The starting design was an 88-residue minibinder that lay against its target, an AHH domain-containing protein from Pseudoalteromonas, using its first two helices.

Target sequence: MRSVKFGLMAYSRYAASAEKATLEQLLEEKHRPQRMTRYMSATGAGKKPPNTATHAIVSGTHELAKAARKILAKFKIRIDDPANGVYLPKNGNYIPHPAMPDASNHAKIHTELYYLNITNQLALANTRSECALILQAIATSLQNGVYGY

Starting binder: SDIEEAVDFFNYLKGIYEKIRKHPSPKRKDQKEDLAEDIDVLISWAKKSIYKAETGADKSITKKELKTLKTIKSELKIIKKKLKKIPN

Co-folded model of the target and the binder:
């Protein structure tokens, strides 16, 4: 029975808190898929489809994502912000997925090339808005099966 | 209405609190954090609505509704304190 109004307020408070966080706090924050899904559901991504994973475009833990996490922190984007999120089919058993028939396989995208591509693309951003647009482009490419990994 | 939505959300959060209290889980720390965030959202909204009612900035809030808002705020503060005492 979660209200759309209060869901949007929860997201707004989460996103706004990044301005008060230290760099260390932003870098140490772990990805929590349920929290990211909660905020994605309240914003433009909508309800999570069955048999999908909530994928953090920039990983909260992987060593190869450390540079990308620093870029998010520089622009005050928390790890579970919907800007860093995309729904993907959980694994090969759910591909092609009815809601996203061209989407990449979440179970297979976590490669060294993936992490390099994320970092190199985000390094092009000069503003928070540019960083968010690059993340959105990556999310779209992942759902369309055209992102290199 | 906004106040009806707040009452519904308040009752939902009370239910989540009871679920956490009654059912130990490896995810209890995360569940407590999520509930605490939602409690803070509703407290913040209730505080703003009370302020608007008391200053006259929102004349549509009745005396009964104002009492309801104050009750929600008070009970949520108590629930938040109790929540902190539940072991992770």
């Amino acid at each position: 029975m979660r209200s759309v109004k209060f869901g949007l307020m929860a997201y707004s408070r989460y996103a706004a808190s990044a301005e008060k966080a230290t760099l260390e706090q932003l870098l140490e924050e772990k990805h929590r898929p349920q929290r990211m899904t909660r905020y994605m559901s309240a914003t433009g991504a909508g309800k999570k489809p069955p048999n999908t994973a909530t994928h953090a475009i920039v990983s909260g833990t992987h060593e190869l994502a450390k540079a990308a996490r620093k870029i998010l922190a520089k622009f005050k984007i928390r790890i579970d912000d919907p800007a860093n999120g995309v729904y993907l089919p959980k694994n090969g058993n759910y591909i092609p997925h009815p809601a996203m028939p061209d989407a990449s396989n979440h179970a297979k995208i976590h490669t060294e090339l993936y992490y390099l591509n994320i970092t190199n693309q985000l390094a092009l951003a000069n503003t928070r808005s540019e960083c968010a647009l690059i993340l959105q482009a990556i999310a779209t490419s992942l759902q369309n099966g055209v992102y290199g990994y | 209405s906004d106040i009806e939505e707040a009452v519904d959300f308040f009752n939902y959060l009370k239910g989540i609190y009871e679920k956490i209290r009654k059912h130990p889980s490896p995810k209890r720390k995360d569940q407590k954090e999520d509930l605490a965030e939602d409690i803070d959202v509703l407290i913040s909204w209730a505080k703003k609505s009370i302020y608007k009612a008391e200053t006259g900035a929102d004349k549509s809030i009745t005396k009964k509704e104002l009492k309801t808002l104050k009750t929600i705020k008070s009970e949520l503060k108590i629930i938040k304190k109790k929540l902190k005492k539940i072991p992770n």

Binder Ala6, Phe9, Val41, Leu42 and Trp45 gathered around the target's helical Phe6, with Val41 and Trp45 also reaching target Met9. Along the binder's second helix, Asp30, Glu33 and Asp34 formed salt bridges with the target's loop residue Arg32, while Glu37 and Asp38 paired with target Arg38. Binder Asp2 paired with target Lys5, and binder Ser44 hydrogen-bonded to target Arg13. All structures and binding effects described here were computed, and none was measured. Each variant was built on and compared with the best design so far, the incumbent.

The first variant, W45Y, replaced a second-helix tryptophan that rested on target Lys5, Phe6 and Met9. Predicted affinity was essentially unchanged, and Trp45 stayed. Tyrosine lost Met9 but kept Lys5 and Phe6, so a smaller aromatic ring apparently covered enough of the patch.

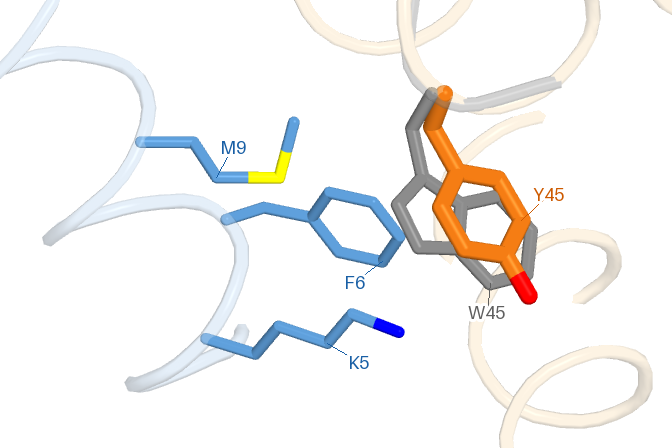
W45Y beside target Lys5, Phe6 and Met9, with the old side chain gray, the new one orange and target residues blue. Each close-up shows one of several predicted models, with close polar atoms joined by dashes; the text goes by what most predictions agree on, which may be fewer bonds.

E33R reversed the charge of a glutamate paired with target Arg32. It came out behind in the prediction. The new arginine lay against Arg32, positive beside positive, and binder Asp30 lost its salt bridge there, although Glu37 gained one. Repulsion was the likely cost.

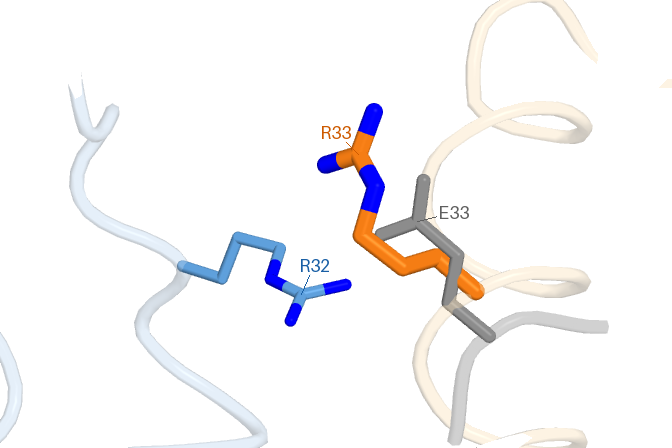
E33R with target Arg32.

D34N+D40E changed two second-helix aspartates: Asp34, bridged to target Arg32, and Asp40, which only grazed target Arg13. The modelled interface deteriorated sharply. Asn34 lay against target Arg38 without a salt bridge, while Glu40 remained peripheral. Losing a charge among arginines was a plausible cause, but the replacements were not tested separately.

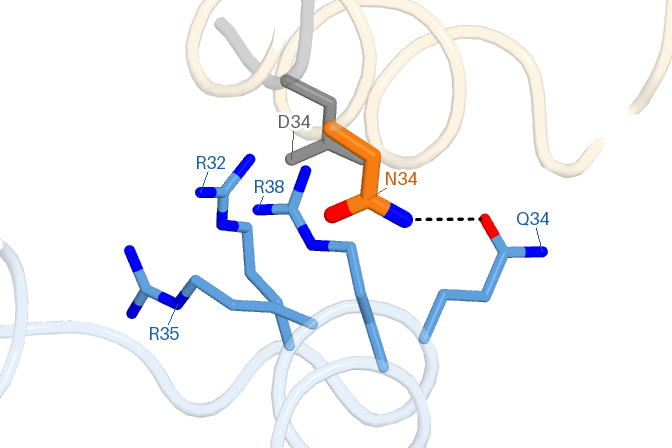
D34N among target Arg32, Gln34, Arg35 and Arg38.

K19Y altered a first-helix lysine that had no stable contact with the target. It was computed to be unfavorable. Tyrosine made no lasting contact either, leaving the result unexplained by the interface.

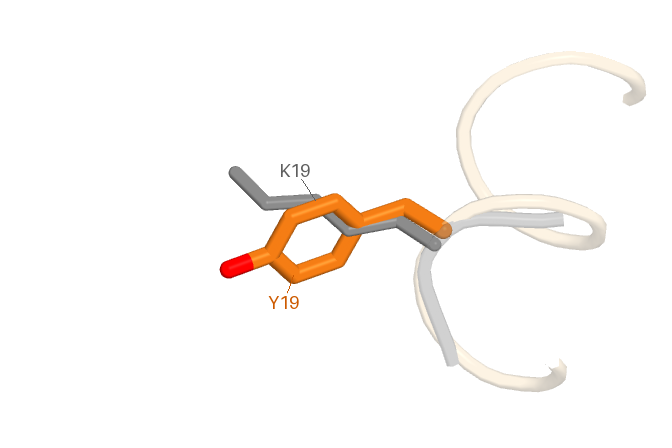
K19Y, with no target residue near enough to draw.

L42K put lysine in place of a leucine nestled against target Phe6. Predicted affinity was far lower, and no reliable pose emerged, so new contacts could not be read. Burying a charge in this hydrophobic cluster probably disrupted it.

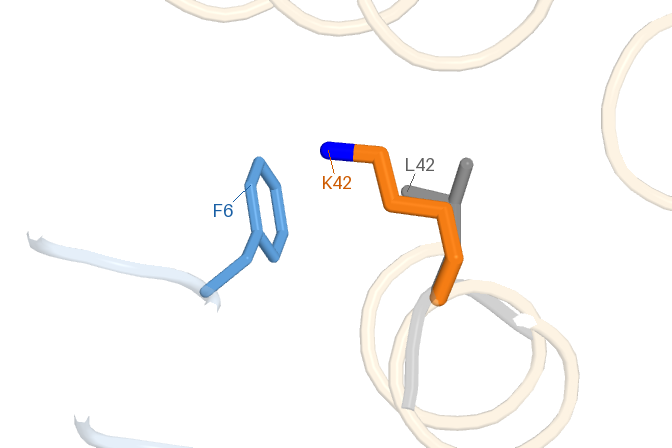
L42K beside target Phe6, with the variant overlaid on the earlier design's pose.

A6I enlarged a first-helix alanine that also touched target Phe6. The replacement was expected to hurt. Isoleucine held no steady target contact, and neighboring contacts shifted: binder Phe9 reached target Ser3, binder Asp38 met Phe6, and Ser44 lost its bond to target Arg13. The branched side chain may have been too bulky for the original fit.

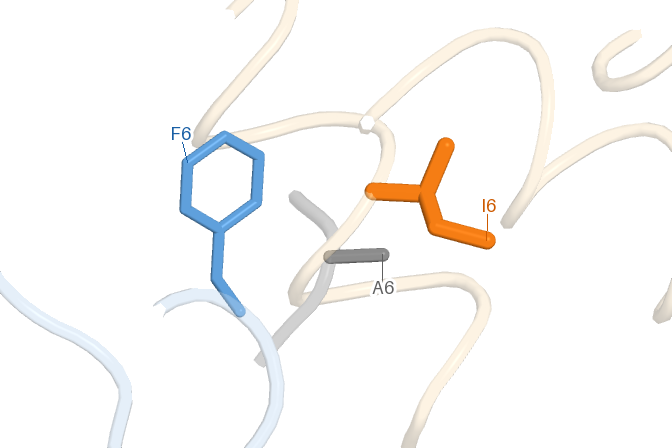
A6I with target Phe6.

D30S replaced an aspartate that held target Arg32 through a salt bridge, a backbone hydrogen bond and packing. The modelled interface deteriorated. Serine scarcely reached Arg32, and binder Val41 slipped off target Phe6. A short, neutral side chain seemed unable to secure the arginine.

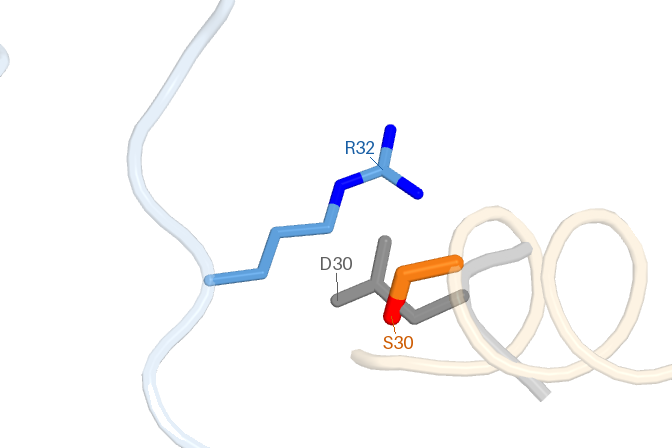
D30S with target Arg32.

F9W expanded the first-helix ring that leaned on target Phe6. This variant came out far behind in the prediction. Tryptophan still met Phe6, but binder Val41 lost both Phe6 and target Arg13, and Ser44 lost its hydrogen bond. The larger ring may have wedged the second helix away from the target.

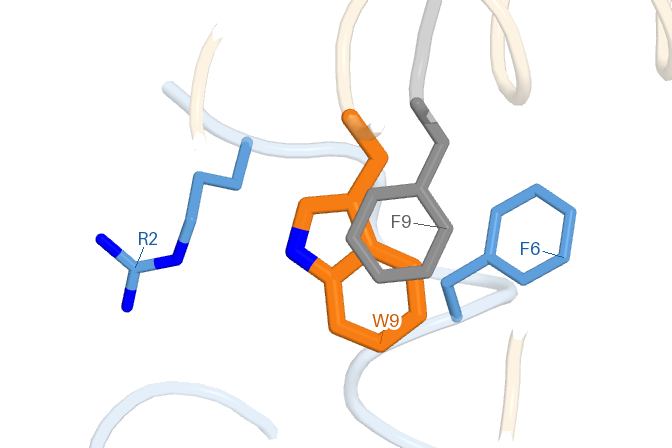
F9W beside target Arg2 and Phe6.

D40S removed the charge from the aspartate at the fringe of target Arg13. The prediction barely moved, and the starting design remained the incumbent. Serine was similarly marginal. Binder Glu37 traded target Arg38 and Tyr39 for a salt bridge with Arg13, and Ser44 lost its bond there, so gains and losses perhaps cancelled.

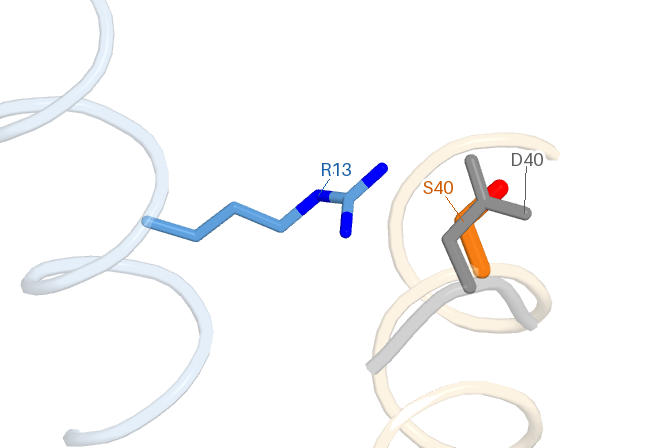
D40S with target Arg13.

Y12K replaced a first-helix tyrosine that brushed Met1 and Arg2 at the start of the target chain. Predicted affinity was higher, and the variant became the incumbent. Lysine hydrogen-bonded to the backbone of Met1, and binder Glu5 gained a salt bridge with target Lys5. These polar contacts apparently outweighed the loss of Val41 and Ser44 contacts with target Arg13.

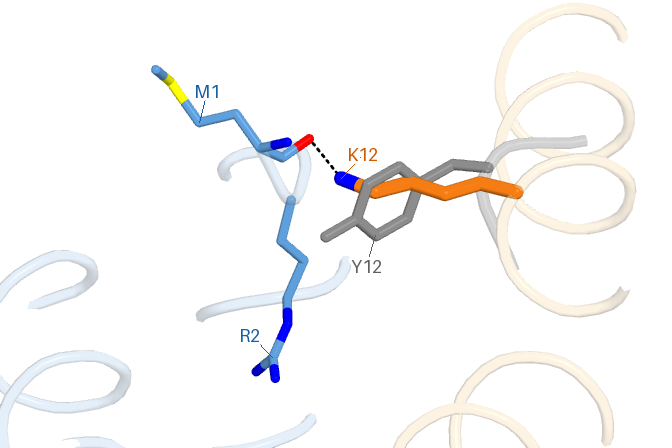
Y12K beside target Met1 and Arg2.

E33L returned to the glutamate bridged to target Arg32. It was computed to be neutral and was not kept. Leucine packed against Arg32, while binder Asp30 stopped doing so. Arginine's hydrocarbon stem can accept a nonpolar neighbor, which may have compensated for the salt bridge without the repulsion suspected in E33R.

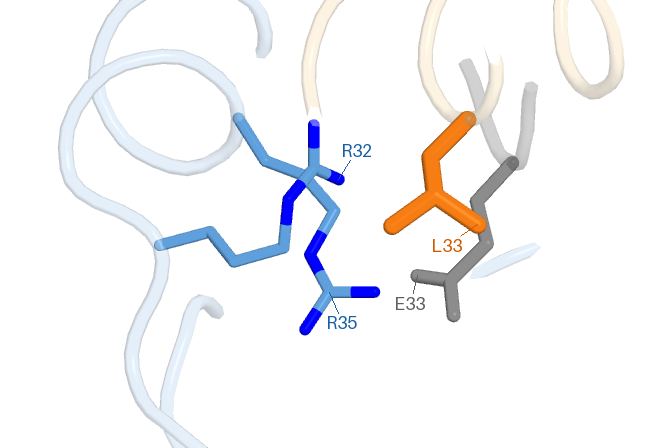
E33L with target Arg32 and Arg35.

I16E+E33L combined that replacement of the Arg32 partner with one at Ile16, a first-helix residue lacking steady target contact. The pair finished level with the incumbent in the prediction and was set aside. Leu33 again lay on Arg32, and Glu16 found no stable partner on the target.

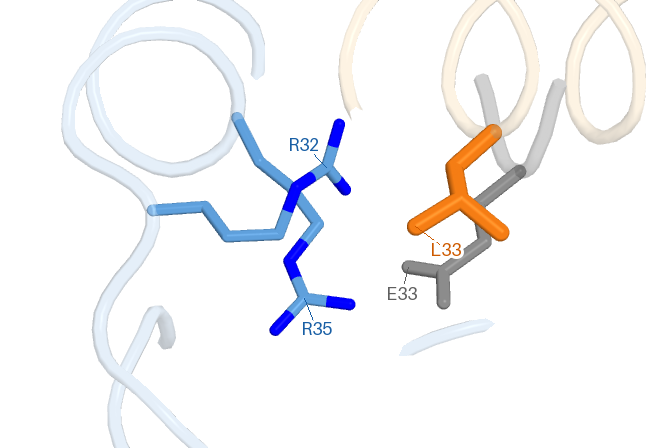
E33L, from the paired variant, with target Arg32 and Arg35.

I16E was then tried alone, changing that non-contacting isoleucine while retaining Glu33. The modelled interface improved, and Glu16 joined Lys12 in the incumbent. The contacts offered no explanation, since glutamate still made no lasting contact with the target. Added negative charge might have suited this arginine-rich surface from a distance.

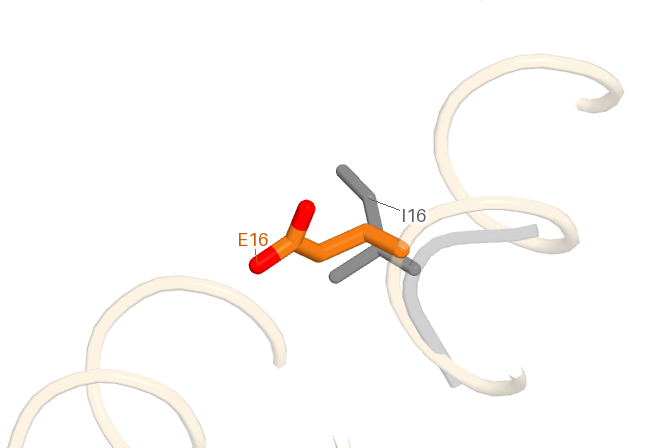
I16E, with no target residue within drawing range.

D30H revisited the aspartate that was charge-paired and hydrogen-bonded to target Arg32. Predicted affinity was lower. Histidine offered a hydrogen bond and packing but no salt bridge. Together with D30S, this suggested that the negative charge itself mattered here.

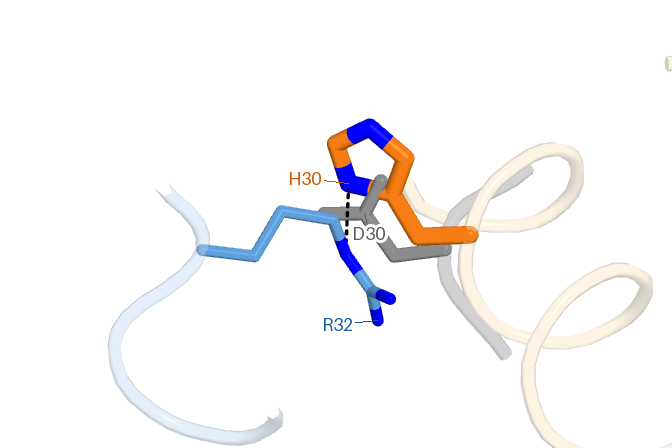
D30H with target Arg32.

E33L+A36L replaced the glutamate paired with target Arg32 and a second-helix alanine that had no consistent target contact. The combination came out ahead in the prediction, and both leucines entered the incumbent. Leu33 rested on Arg32, Leu36 made no steady target contact, and binder Asp34 gained a hydrogen bond to target Gln34, while Asp30 lost its packing on Arg32. Because E33L had brought no gain earlier, Leu36 may have contributed, perhaps by stabilizing the helix, but it was never tested alone.

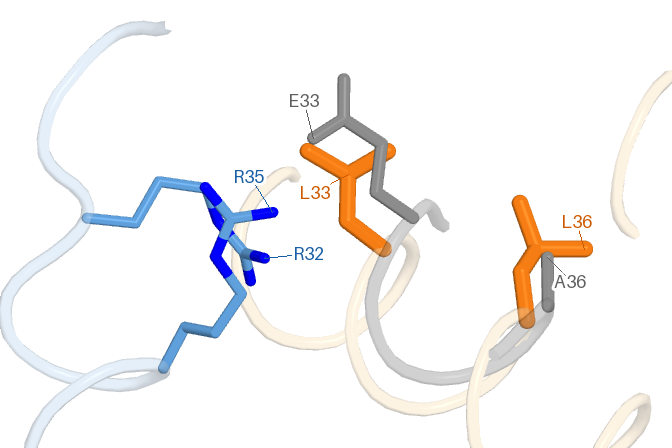
E33L+A36L with target Arg32 and Arg35.

D34E+D40F changed binder Asp34, by now bridged to target Arg32 and Arg38 and hydrogen-bonded to Gln34, along with Asp40 at the edge of target Arg13. The pair was computed to be strongly unfavorable. Glu34 kept the charge but only skimmed its neighbors. Phe40 packed on Arg13, which lost its bond to binder Ser44, and binder Glu5 lost its salt bridge with target Lys5. The longer acid may have fitted poorly into the network around Asp34, though phenylalanine could have shared the blame.

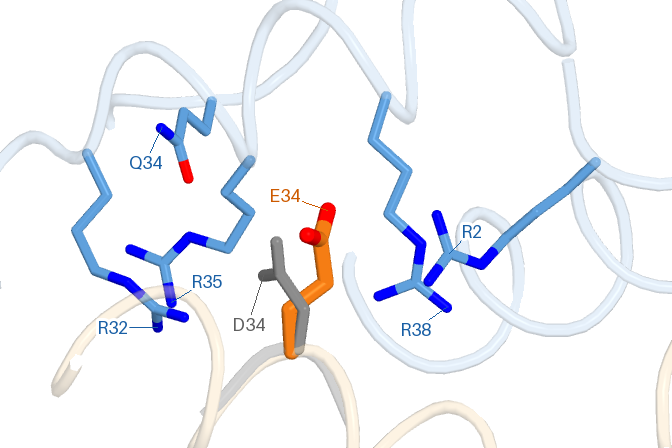
D34E among target Arg2, Arg32, Gln34, Arg35 and Arg38.

W45I put a branched aliphatic side chain in place of the tryptophan covering target Phe6 and Met9. It was expected to hurt considerably. Isoleucine touched both residues, yet binder Asp34 lost its hold on target Gln34 and Arg38, aside from any backbone bond. Since tyrosine had been tolerated earlier, a broad aromatic face may have been needed to seat the whole helix.

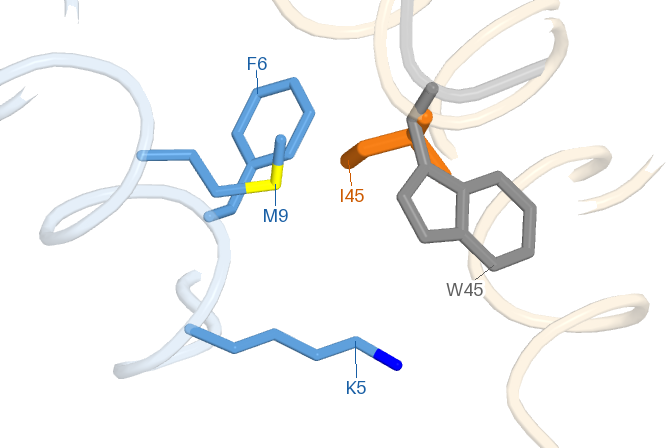
W45I beside target Lys5, Phe6 and Met9.

The best design overall carried Y12K+I16E+E33L+A36L. It came out far ahead of the starting design in the prediction, with a confidently modelled interface.

Final binder: SDIEEAVDFFNKLKGEYEKIRKHPSPKRKDQKLDLLEDIDVLISWAKKSIYKAETGADKSITKKELKTLKTIKSELKIIKKKLKKIPN

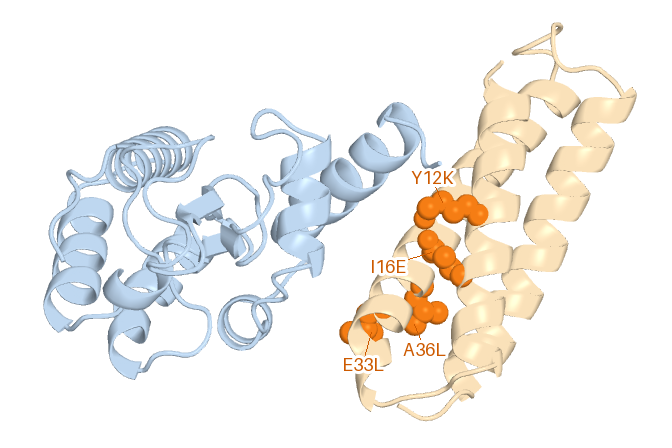
The final complex, with the target pale blue, the binder pale orange and side chains that differ from the start shown as orange spheres.

For this target, the predictions favored a closely fitted hydrophobic cluster around its Phe6 and Met9: phenylalanine at binder position 9, leucine at 42 and an aromatic ring at 45, alongside the unvaried Val41. Extra bulk at 6 or 9, lysine at 42 and isoleucine at 45 were all disfavored.

Facing target Arg32 and Arg38, they favored acidic side chains, particularly Asp30 and probably Asp34, which was only ever changed together with position 40. Binder Glu37 and Asp38 completed that network but were not varied. Position 33 accepted glutamate or leucine but not arginine, and position 40 tolerated serine. At the rim, the preferred design placed Lys12 against target Arg2, Asp2 and Glu5 against target Lys5, and Ser44 against target Arg13. Away from direct contact, the predictions favored Glu16, Lys19 over tyrosine, and Leu36 in company with Leu33, for reasons the contacts did not reveal.